# Covering a Nonpolar Patch Ringed by Charge on a NUDIX Hydrolase

How does a small helical protein cover a greasy surface that is fenced by charged and polar groups? Nonpolar side chains must bury the patch, while others answer the charges and hydrogen-bonding groups around it. The target here is a NUDIX hydrolase from Clostridiaceae, and the binder is a 63-residue minibinder. Every structure and every verdict below is a model's reasonable guess, computed and never measured.

Target sequence: MNITFFDLGSISDDDFDYVFIFALYDNKWVFVREKGKDTWEMPVGHKEKNENVYEAAARELFEETGAIGFNLEAICDYSVTIEDRTTYGRLFYADIKELGKLPESEIEEVKLFTKAPDNLTYPKVHNVLFERLMEYLSKR

Starting binder sequence: MSEAERERVEALIRFLRRIKRALEERGAPREEIVRRLRQVLGQIRPGNFTIRMREIIERVLEQ

Predicted complex (target, then binder):
């Protein structure tokens, strides 16, 4: 597995596979758990054809957490390569101001953590992207 | 307006209406709802909307 970072705008909107969102609410990280799973992950979802990447991020944040008030900030573009397959995403940071009811989705539970739990769905991807976020926030 | 632009605007309006419905269920007054929806719209970089697309979206926000 190889993860590569790019400056914002390096990847065309039509070429994104995913949006990945580190979401903060009440000074805690917002993690989600899919129905049928016992692992935690950040809000992440597919970009759809009829939306730009920011629209996808806002929609996924609402659909997976119930957030109805937030500030959304793009950090960078990235790629993940596994055995010659490459996917592209944009990394976002969301400061949630108001969290509503969880809408019907594949998400079973939304939970707030002061730090990442031990049982992550994709621990390597999470940790690499989180390090990049922390670097970005330290310079801002 | 192109078909792609129309589909994008329609998808965005559906999303904003879901937020609006959630705010209404919480009892927010109409003027607060409009302000909150405009704030969400600002988060998604509306600068690449045409004038026509913006007019359609704004009209729906005021309903």
């Amino acid at each position: 597995m190889n993860i590569t970072f790019f400056d914002l705008g390096s990847i065309s909107d039509d070429d994104f596979d995913y949006v990945f969102i580190f979401a903060l609410y009440d000074n805690k990280w917002v993690f989600v758990r899919e129905k049928g799973k016992d692992t935690w992950e950040m809000p992440v979802g597919h970009k759809e054809k009829n939306e730009n990447v920011y629209e996808a991020a806002a929609r996924e944040l609402f659909e997976e957490t119930g957030a109805i008030g937030f500030n959304l900030e793009a950090i960078c573009d990235y790629s993940v390569t596994i055995e010659d397959r490459t996917t592209y995403g944009r990394l976002f940071y969301a400061d949630i101001k108001e969290l509503g009811k969880l809408p019907e989705s594949e998400i079973e539970e939304v939970k707030l953590f002061t730090k990442a739990p031990d049982n992550l769905t994709y621990p390597k991807v999470h940790n690499v992207l989180f390090e990049r976020l922390m670097e970005y926030l330290s310079k801002r | 307006m192109s078909e792609a632009e129309r589909e994008r605007v329609e998808a965005l309006i559906r999303f904003l209406r879901r937020i609006k419905r959630a705010l209404e269920e919480r009892g927010a007054p109409r003027e607060e709802i409009v302000r909150r929806l405009r704030q969400v719209l600002g988060q998604i970089r509306p600068g690449n909307f045409t004038i026509r697309m913006r007019e359609i979206i704004e009209r729906v926000l005021e309903q």

On the target, Ala58, Phe62, Ile68 and Phe70 offer nonpolar surface. Glu55, Glu63 and Glu98 bring negative charge, and Asn50, Asn52 and Asn71 bring polar groups.

In the starting model, the binder's first helix lays Phe15 and Ile19 over the target's Phe62. Its Arg8, Arg18 and Arg26 form salt bridges with the target's Glu55, Glu63 and Glu98, and Arg36 on the second helix also pairs with Glu98. Further along that helix, the side chains of Gln39 and Gln43 hydrogen-bond to the target's backbone at Phe70 and Leu72. This design is the first parent.

## The second helix and the loop after it

The first candidate puts glycine in place of Ala11 on the first helix and methionine in place of Ile44 near the end of the second. It is neither favored nor disfavored by the calculation, so the parent stays. Ala11 only grazes the target's Asn50, and glycine makes no lasting contact. Ile44 lies against the target's Tyr54 and Glu55; Met44 rests on Glu55 and Ala58, and its backbone hydrogen-bonds to Asn52. Swapping one nonpolar side chain for another probably explains why so little changes.

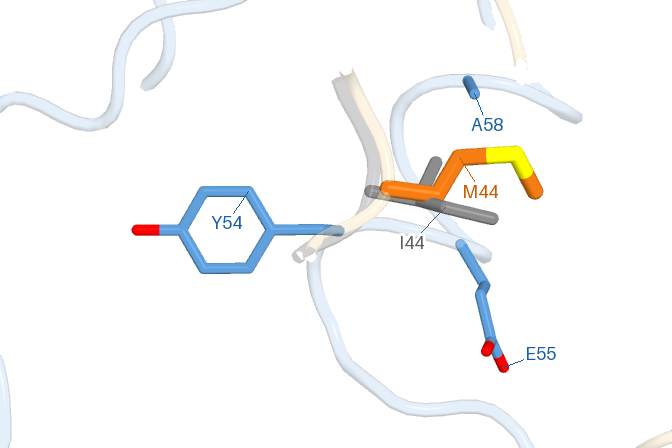
Methionine (orange) in place of the binder's Ile44 (gray), beside the target's Tyr54, Glu55 and Ala58 (blue). The close-ups each come from a single predicted structure, whose polar contacts are dashed; only those that persist from model to model count as bonds in the text.

The next candidate has asparagine in place of Ala11, phenylalanine in place of Gln39 and tyrosine in place of Gln43. It is strongly disfavored by the calculation, and the parent stays. Gln39 gives up its hydrogen bonds to the target's Phe70 backbone and Asn71; Phe39 merely packs against Asn71. Tyr43 hydrogen-bonds to Asn71 but loses Phe70 and the Leu72 backbone. Asn11 still only grazes the target. Elsewhere, the binder's Glu32 now sits near the target's Glu98, and repulsion between these like charges is one likely cost.

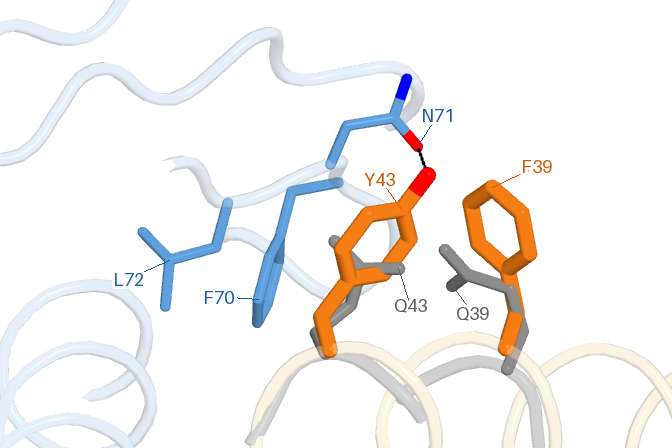
Tyrosine in place of Gln43 and phenylalanine in place of Gln39, with the target's Phe70, Asn71 and Leu72.

Now tyrosine goes in place of Val40 on the second helix, and serine in place of Asn48 in the following loop. The calculation disfavors this candidate, and the parent is kept. Val40 brushes the target's Ile68 and Phe70, whereas Tyr40 packs against Ala58. Ser48 loses a faint touch on Asn52. Around them, Gln39 loses its hydrogen bonds and Ile19 its packing on Ile68, though Gln43 gains a bond to the Phe70 backbone. The larger side chain at 40 may disturb its neighbors.

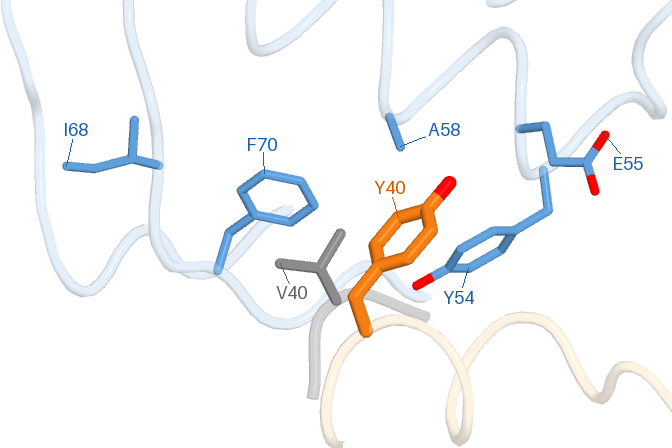
Tyrosine in place of the binder's Val40, with the target's Tyr54, Glu55, Ala58, Ile68 and Phe70.

Valine in place of Ile44 and valine in place of Arg45 make the next candidate. The calculation sees no real difference, and the parent stays. Val44 still packs on the target's Tyr54 and Glu55, and its backbone bonds to Asn52. Val45 gives up Arg45's packing on Tyr54 for a slight touch on Asn52. Since position 44 remains nonpolar and keeps its contacts, parity is plausible.

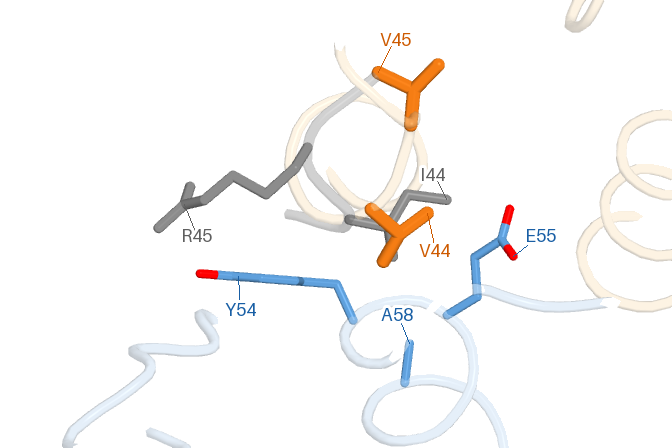
Valine in place of Ile44 and of Arg45 on the binder, with the target's Tyr54, Glu55 and Ala58.

## Gln43 and the residues around it

This candidate carries asparagine in place of Glu7, glutamine in place of Arg36 and lysine in place of Gln43. It is heavily disfavored by the calculation, leaving the parent unchanged. In the parent, Glu7 packs on the target's Asn50, Arg36 pairs with Glu98, and Gln43 packs on Phe70 and Asn71 while bonding to the Leu72 backbone. The new complex is modelled too uncertainly for its contacts to be read. Neutral Gln36 cannot form a salt bridge with Glu98, which probably contributes.

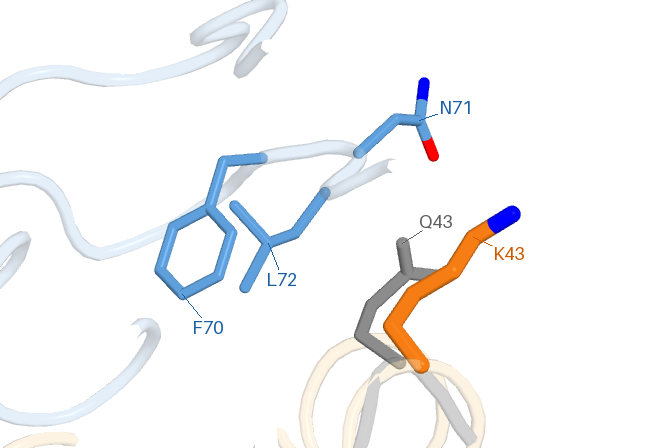
Lysine in place of the binder's Gln43, with the target's Phe70, Asn71 and Leu72.

Next come methionine in place of Gln43 and tyrosine in place of Ile44. The calculation disfavors the pair by a wide margin, and the parent holds. The changes fall where Gln43 meets the target's Phe70, Asn71 and Leu72, and where Ile44 meets Tyr54 and Glu55. Again the predicted placement is too unsure to show what replaces those contacts. Tyrosine's bulk at 44 may be hard to fit, but the two changes are not separated.

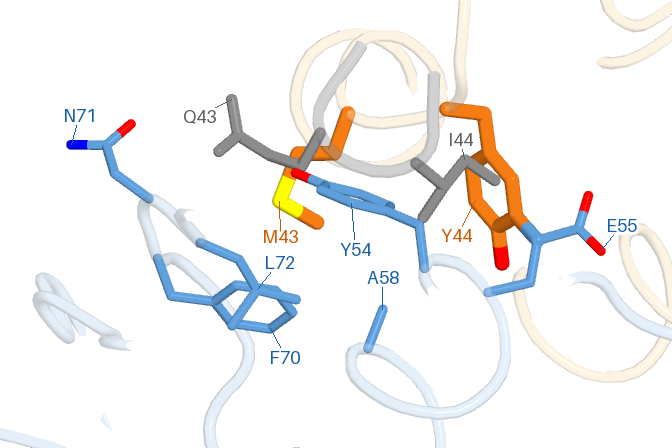
Methionine in place of Gln43 and tyrosine in place of Ile44, with the target's Tyr54, Glu55, Ala58, Phe70, Asn71 and Leu72.

Phenylalanine in place of Leu12, asparagine in place of Ile44 and threonine in place of Arg45 are tried together. This candidate is strongly disfavored by the calculation; the parent remains. Phe12 gains packing on the target's Glu55. Asn44 still touches Tyr54 and Glu55 and adds hydrogen bonds to Asn52 and Glu55. Thr45 loses Tyr54, and Gln43 shifts its packing from Phe70 to Tyr54. With contacts gained as well as lost, the model does not explain so large a drop.

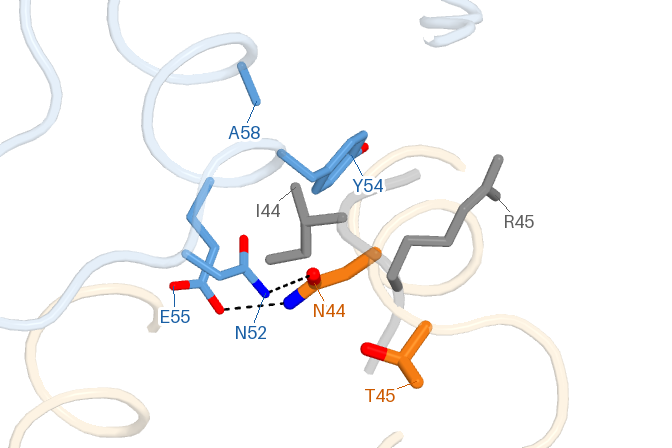
Asparagine in place of Ile44 and threonine in place of Arg45, with the target's Asn52, Tyr54, Glu55 and Ala58.

Another candidate takes leucine in place of Ala11, tryptophan in place of Arg18 and leucine in place of Gln43. It too is disfavored by a large margin, and the parent is retained. Arg18 had packed on the target's Phe62 and paired with Glu63, while Gln43 had served Phe70, Asn71 and Leu72. No trustworthy arrangement emerges for the new side chains, so the cause stays open.

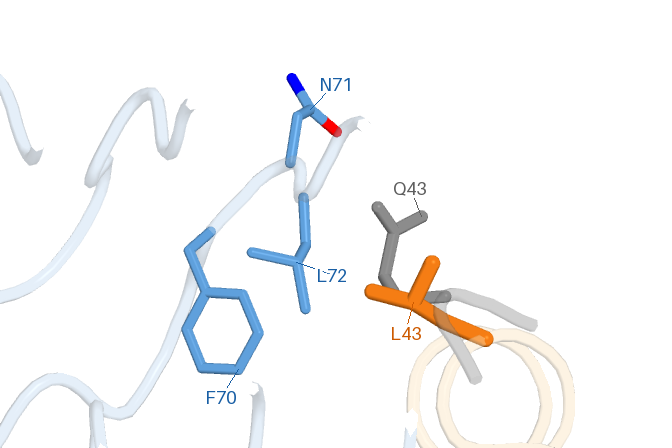
Leucine in place of the binder's Gln43, with the target's Phe70, Asn71 and Leu72.

Here serine replaces Glu7, asparagine replaces Arg18 and isoleucine replaces Gln43. The calculation places this candidate level with the parent, which stays. Ser7 only skims the target's Asn50, and Asn18 keeps Phe62 but loses the salt bridge to Glu63. Ile43 packs on Phe70 and Leu72 without the hydrogen bond. Gln39 also loses its hydrogen bonds. The contacts alone do not explain why these losses carry no predicted penalty.

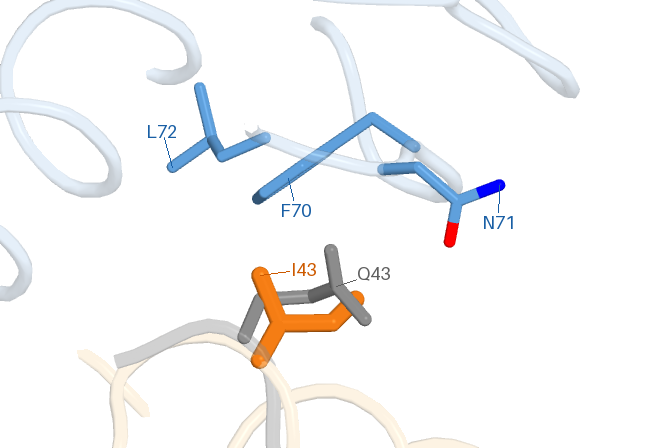
Isoleucine in place of the binder's Gln43, with the target's Phe70, Asn71 and Leu72.

## The first helix and the loop that follows it

Lysine in place of Ala11, tyrosine in place of Ala28 and methionine in place of Ile44 form the next candidate. It is favored by the calculation and becomes the new parent. Lys11 forms a salt bridge with the target's Glu48 and packs on Asn50 and Arg59, despite sharing Arg59's charge. Tyr28, in a loop where alanine touched nothing, hydrogen-bonds to Glu98 and packs on it. Met44 again rests on Glu55 and Ala58. Methionine was level earlier beside Gly11, so Lys11 and Tyr28 are the likelier sources of the gain, though they are not separated.

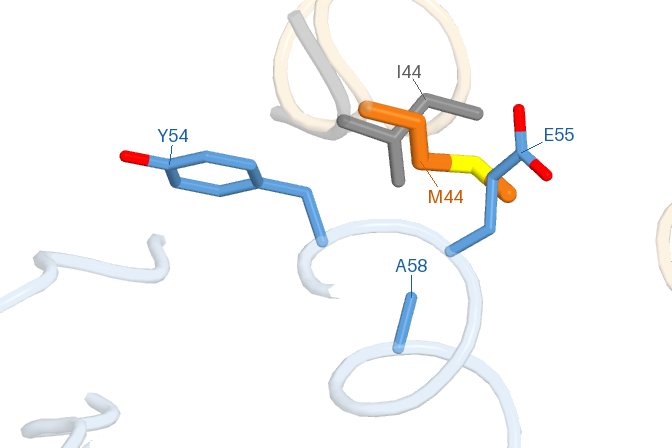
Methionine in place of the binder's Ile44, with the target's Tyr54, Glu55 and Ala58.

Against this parent, tyrosine goes in place of Arg18, asparagine in place of Tyr28 and glutamine in place of Arg45. The calculation strongly disfavors the result, and the parent stays. Tyr18 keeps the target's Phe62 but not the salt bridge to Glu63. Asn28 loses Glu98 altogether, while Gln45 still packs on Tyr54. Losing Tyr28's contacts may account for part of the drop.

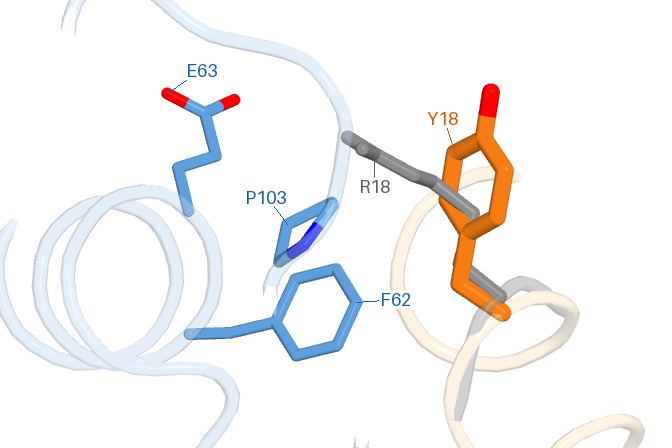
Tyrosine in place of the binder's Arg18, with the target's Phe62, Glu63 and Pro103.

The following candidate places lysine at Ile19, threonine at Leu23 and leucine at Arg45. It is disfavored by far, and the parent is kept. Lys19 still packs on the target's Phe62 and Ile68, adds Phe70 and hydrogen-bonds to the Ile68 backbone. Thr23 grazes Ile68 much as leucine did, and Leu45 loses Tyr54. Val40 and Gln43 no longer pack on Phe70. A charged group amid nonpolar side chains is probably a poor match, whatever contacts it makes.

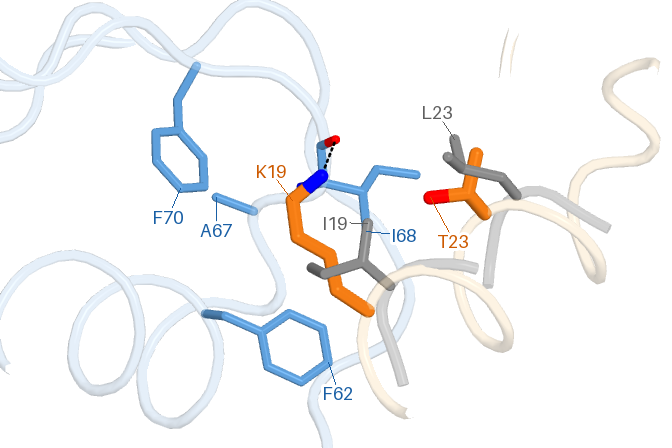
Lysine in place of Ile19 and threonine in place of Leu23, with the target's Phe62, Ala67, Ile68 and Phe70.

Tyrosine in place of Arg8 is paired with glutamine in place of Phe49, in the loop after the second helix. This candidate is disfavored by the calculation, so the parent continues. Arg8 packs on the target's Asn50 and pairs with Glu55; Tyr8 hydrogen-bonds to Glu55 and packs there. Gln49 loses a faint touch on Glu55. Neutral tyrosine probably answers Glu55 less well than arginine's positive charge does.

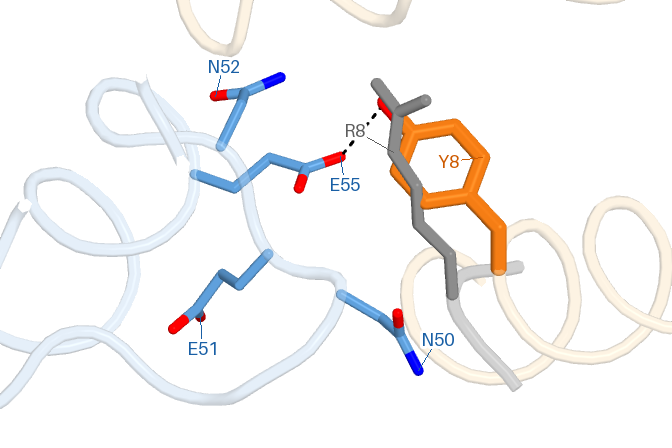
Tyrosine in place of the binder's Arg8, with the target's Asn50, Glu51, Asn52 and Glu55.

Isoleucine in place of Phe15, alanine in place of Arg26 and lysine in place of Arg36 come next. The calculation disfavors them together, and the parent stands. Ile15 keeps the target's Arg59 and Phe62 but loses Ala58. Ala26 forfeits the salt bridge to Glu98 and the hydrogen bond to the Leu99 backbone. Lys36 preserves its own salt bridge with Glu98. The missing charge at 26 is a likely cost, though not an isolated one.

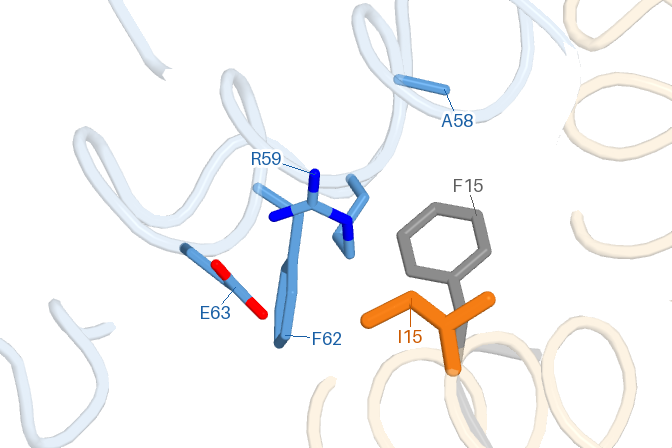
Isoleucine in place of the binder's Phe15, with the target's Ala58, Arg59, Phe62 and Glu63.

Histidine in place of Leu23 and lysine in place of Arg26 give a candidate that the calculation finds equal to the parent, which is kept. His23 packs on the target's Ile68 and hydrogen-bonds to its backbone. Lys26 retains Ile68 and the salt bridge with Glu98, losing only the bond to the Leu99 backbone. Keeping a positive charge opposite Glu98 probably helps to hold things level.

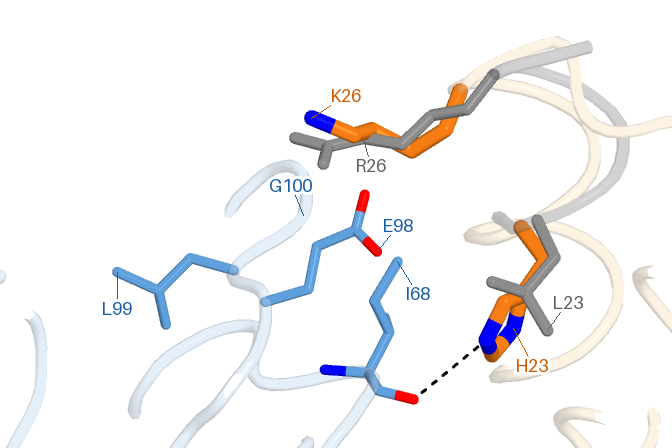
Lysine in place of Arg26 and histidine in place of Leu23, with the target's Ile68, Glu98, Leu99 and Gly100.

## The charged rim and the outer loops

Three arginines change at once: methionine in place of Arg18, isoleucine in place of Arg36 and leucine in place of Arg45. The candidate is greatly disfavored by the calculation, and the parent remains. These arginines had paired with the target's Glu63 and Glu98 and packed on Phe62 and Tyr54. The new pose is too doubtful to interpret. Removing three positive charges beside an acidic surface probably weakens the predicted attraction.

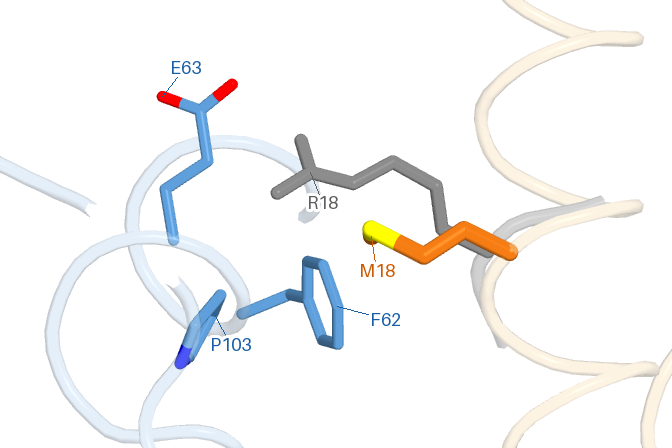
Methionine in place of the binder's Arg18, laid onto the earlier design's pose, with the target's Phe62, Glu63 and Pro103.

Aspartate in place of Glu7 and isoleucine in place of Leu12 are two small changes on the first helix. Together they are favored by the calculation, and this candidate becomes the parent. Glu7 had only brushed the target's Asn50; Asp7 hydrogen-bonds to it and packs there. Leu12 had no lasting contact, whereas Ile12 packs on Glu55. Lys11 gains a hydrogen bond to the Lys49 backbone, while Arg26 loses Ile68 and the Leu99 backbone but keeps Glu98. The added contacts near Asn50 and Glu55 plausibly underlie the gain, with credit shared.

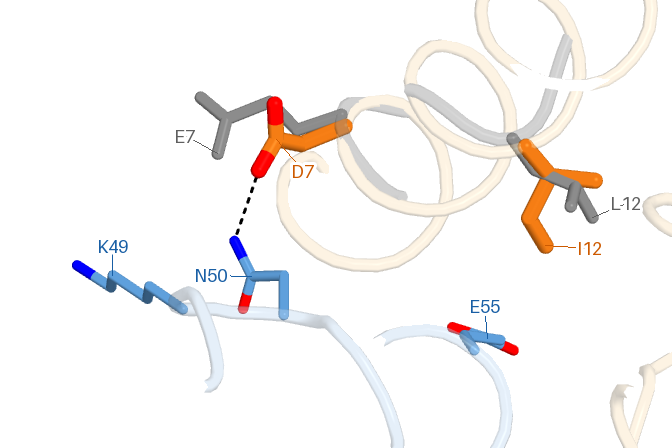
Aspartate in place of Glu7 and isoleucine in place of Leu12, with the target's Lys49, Asn50 and Glu55.

Histidine in place of Arg45, threonine in place of Pro46 and lysine in place of Arg54 on the third helix make another candidate. It comes out on a par with the parent by the calculation, and the parent stays. His45 keeps the target's Tyr54, and its backbone bonds to Asn52. Thr46 grazes Glu55; position 54 touches nothing before or after. Asp7 and Lys11 lose their hydrogen bonds to Asn50 and the Lys49 backbone. Modest gains and losses may simply offset each other.

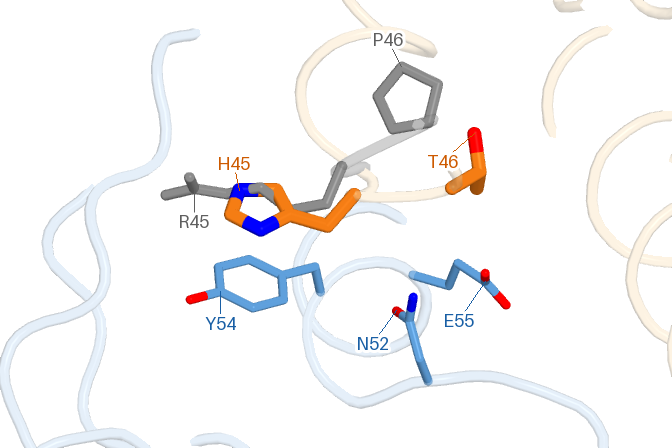
Histidine in place of Arg45 and threonine in place of Pro46, with the target's Asn52, Tyr54 and Glu55.

## The complete interface

The best design overall is the parent carrying Asp7, Lys11, Ile12, Tyr28 and Met44. The calculation favors it over the starting binder, and its modelled interface is confident.

Final binder sequence: MSEAERDRVEKIIRFLRRIKRALEERGYPREEIVRRLRQVLGQMRPGNFTIRMREIIERVLEQ

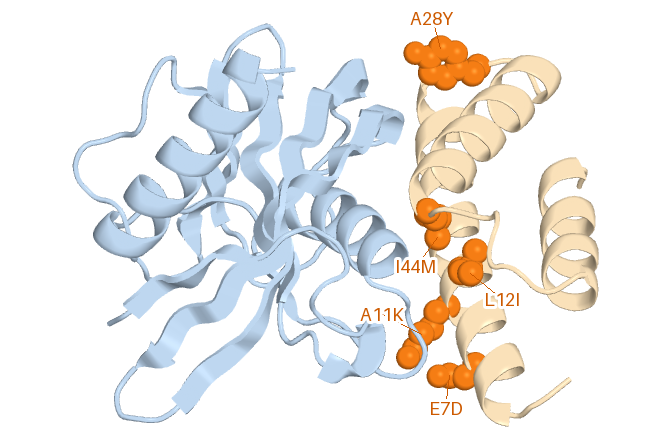
The whole final complex, with the target pale blue, the binder pale orange, and the side chains that differ from the start shown as orange spheres.

## What this target wants from a binder

The predictions favor a nonpolar core: Phe15 and Ile19 on the target's Phe62, with Ile19 also reaching Ile68. Lysine at 19 and isoleucine at 15 appear only in disfavored candidates, always with other changes. Position 44 suits a nonpolar side chain of moderate size. Isoleucine, valine and methionine all hold up, while tyrosine and asparagine occur only in strongly disfavored combinations.

Around that core, the predictions favor positive charge facing the target's acids: Arg8 toward Glu55, Lys11 toward Glu48, and Arg26 and Arg36 toward Glu98. Lysine can stand in at 26; at 36 it keeps the salt bridge, but its only trial is disfavored. Arg18 facing Glu63 is a sensible default, although asparagine there is tolerated in one combination. Tyr28 adds useful contacts to Glu98, and Asp7 suits Asn50.

Gln39 and Gln43 serve the polar backbone edge from Phe70 to Leu72. Keep both as a first choice: most replacements at 43 coincide with large predicted losses, though isoleucine once holds level. Position 45 gives no clear rule, since valine and histidine are tolerated in company while other replacements fall in poor combinations. Above all, avoid stripping several charges at once or placing charge within the nonpolar core, and test changes singly where the cause matters.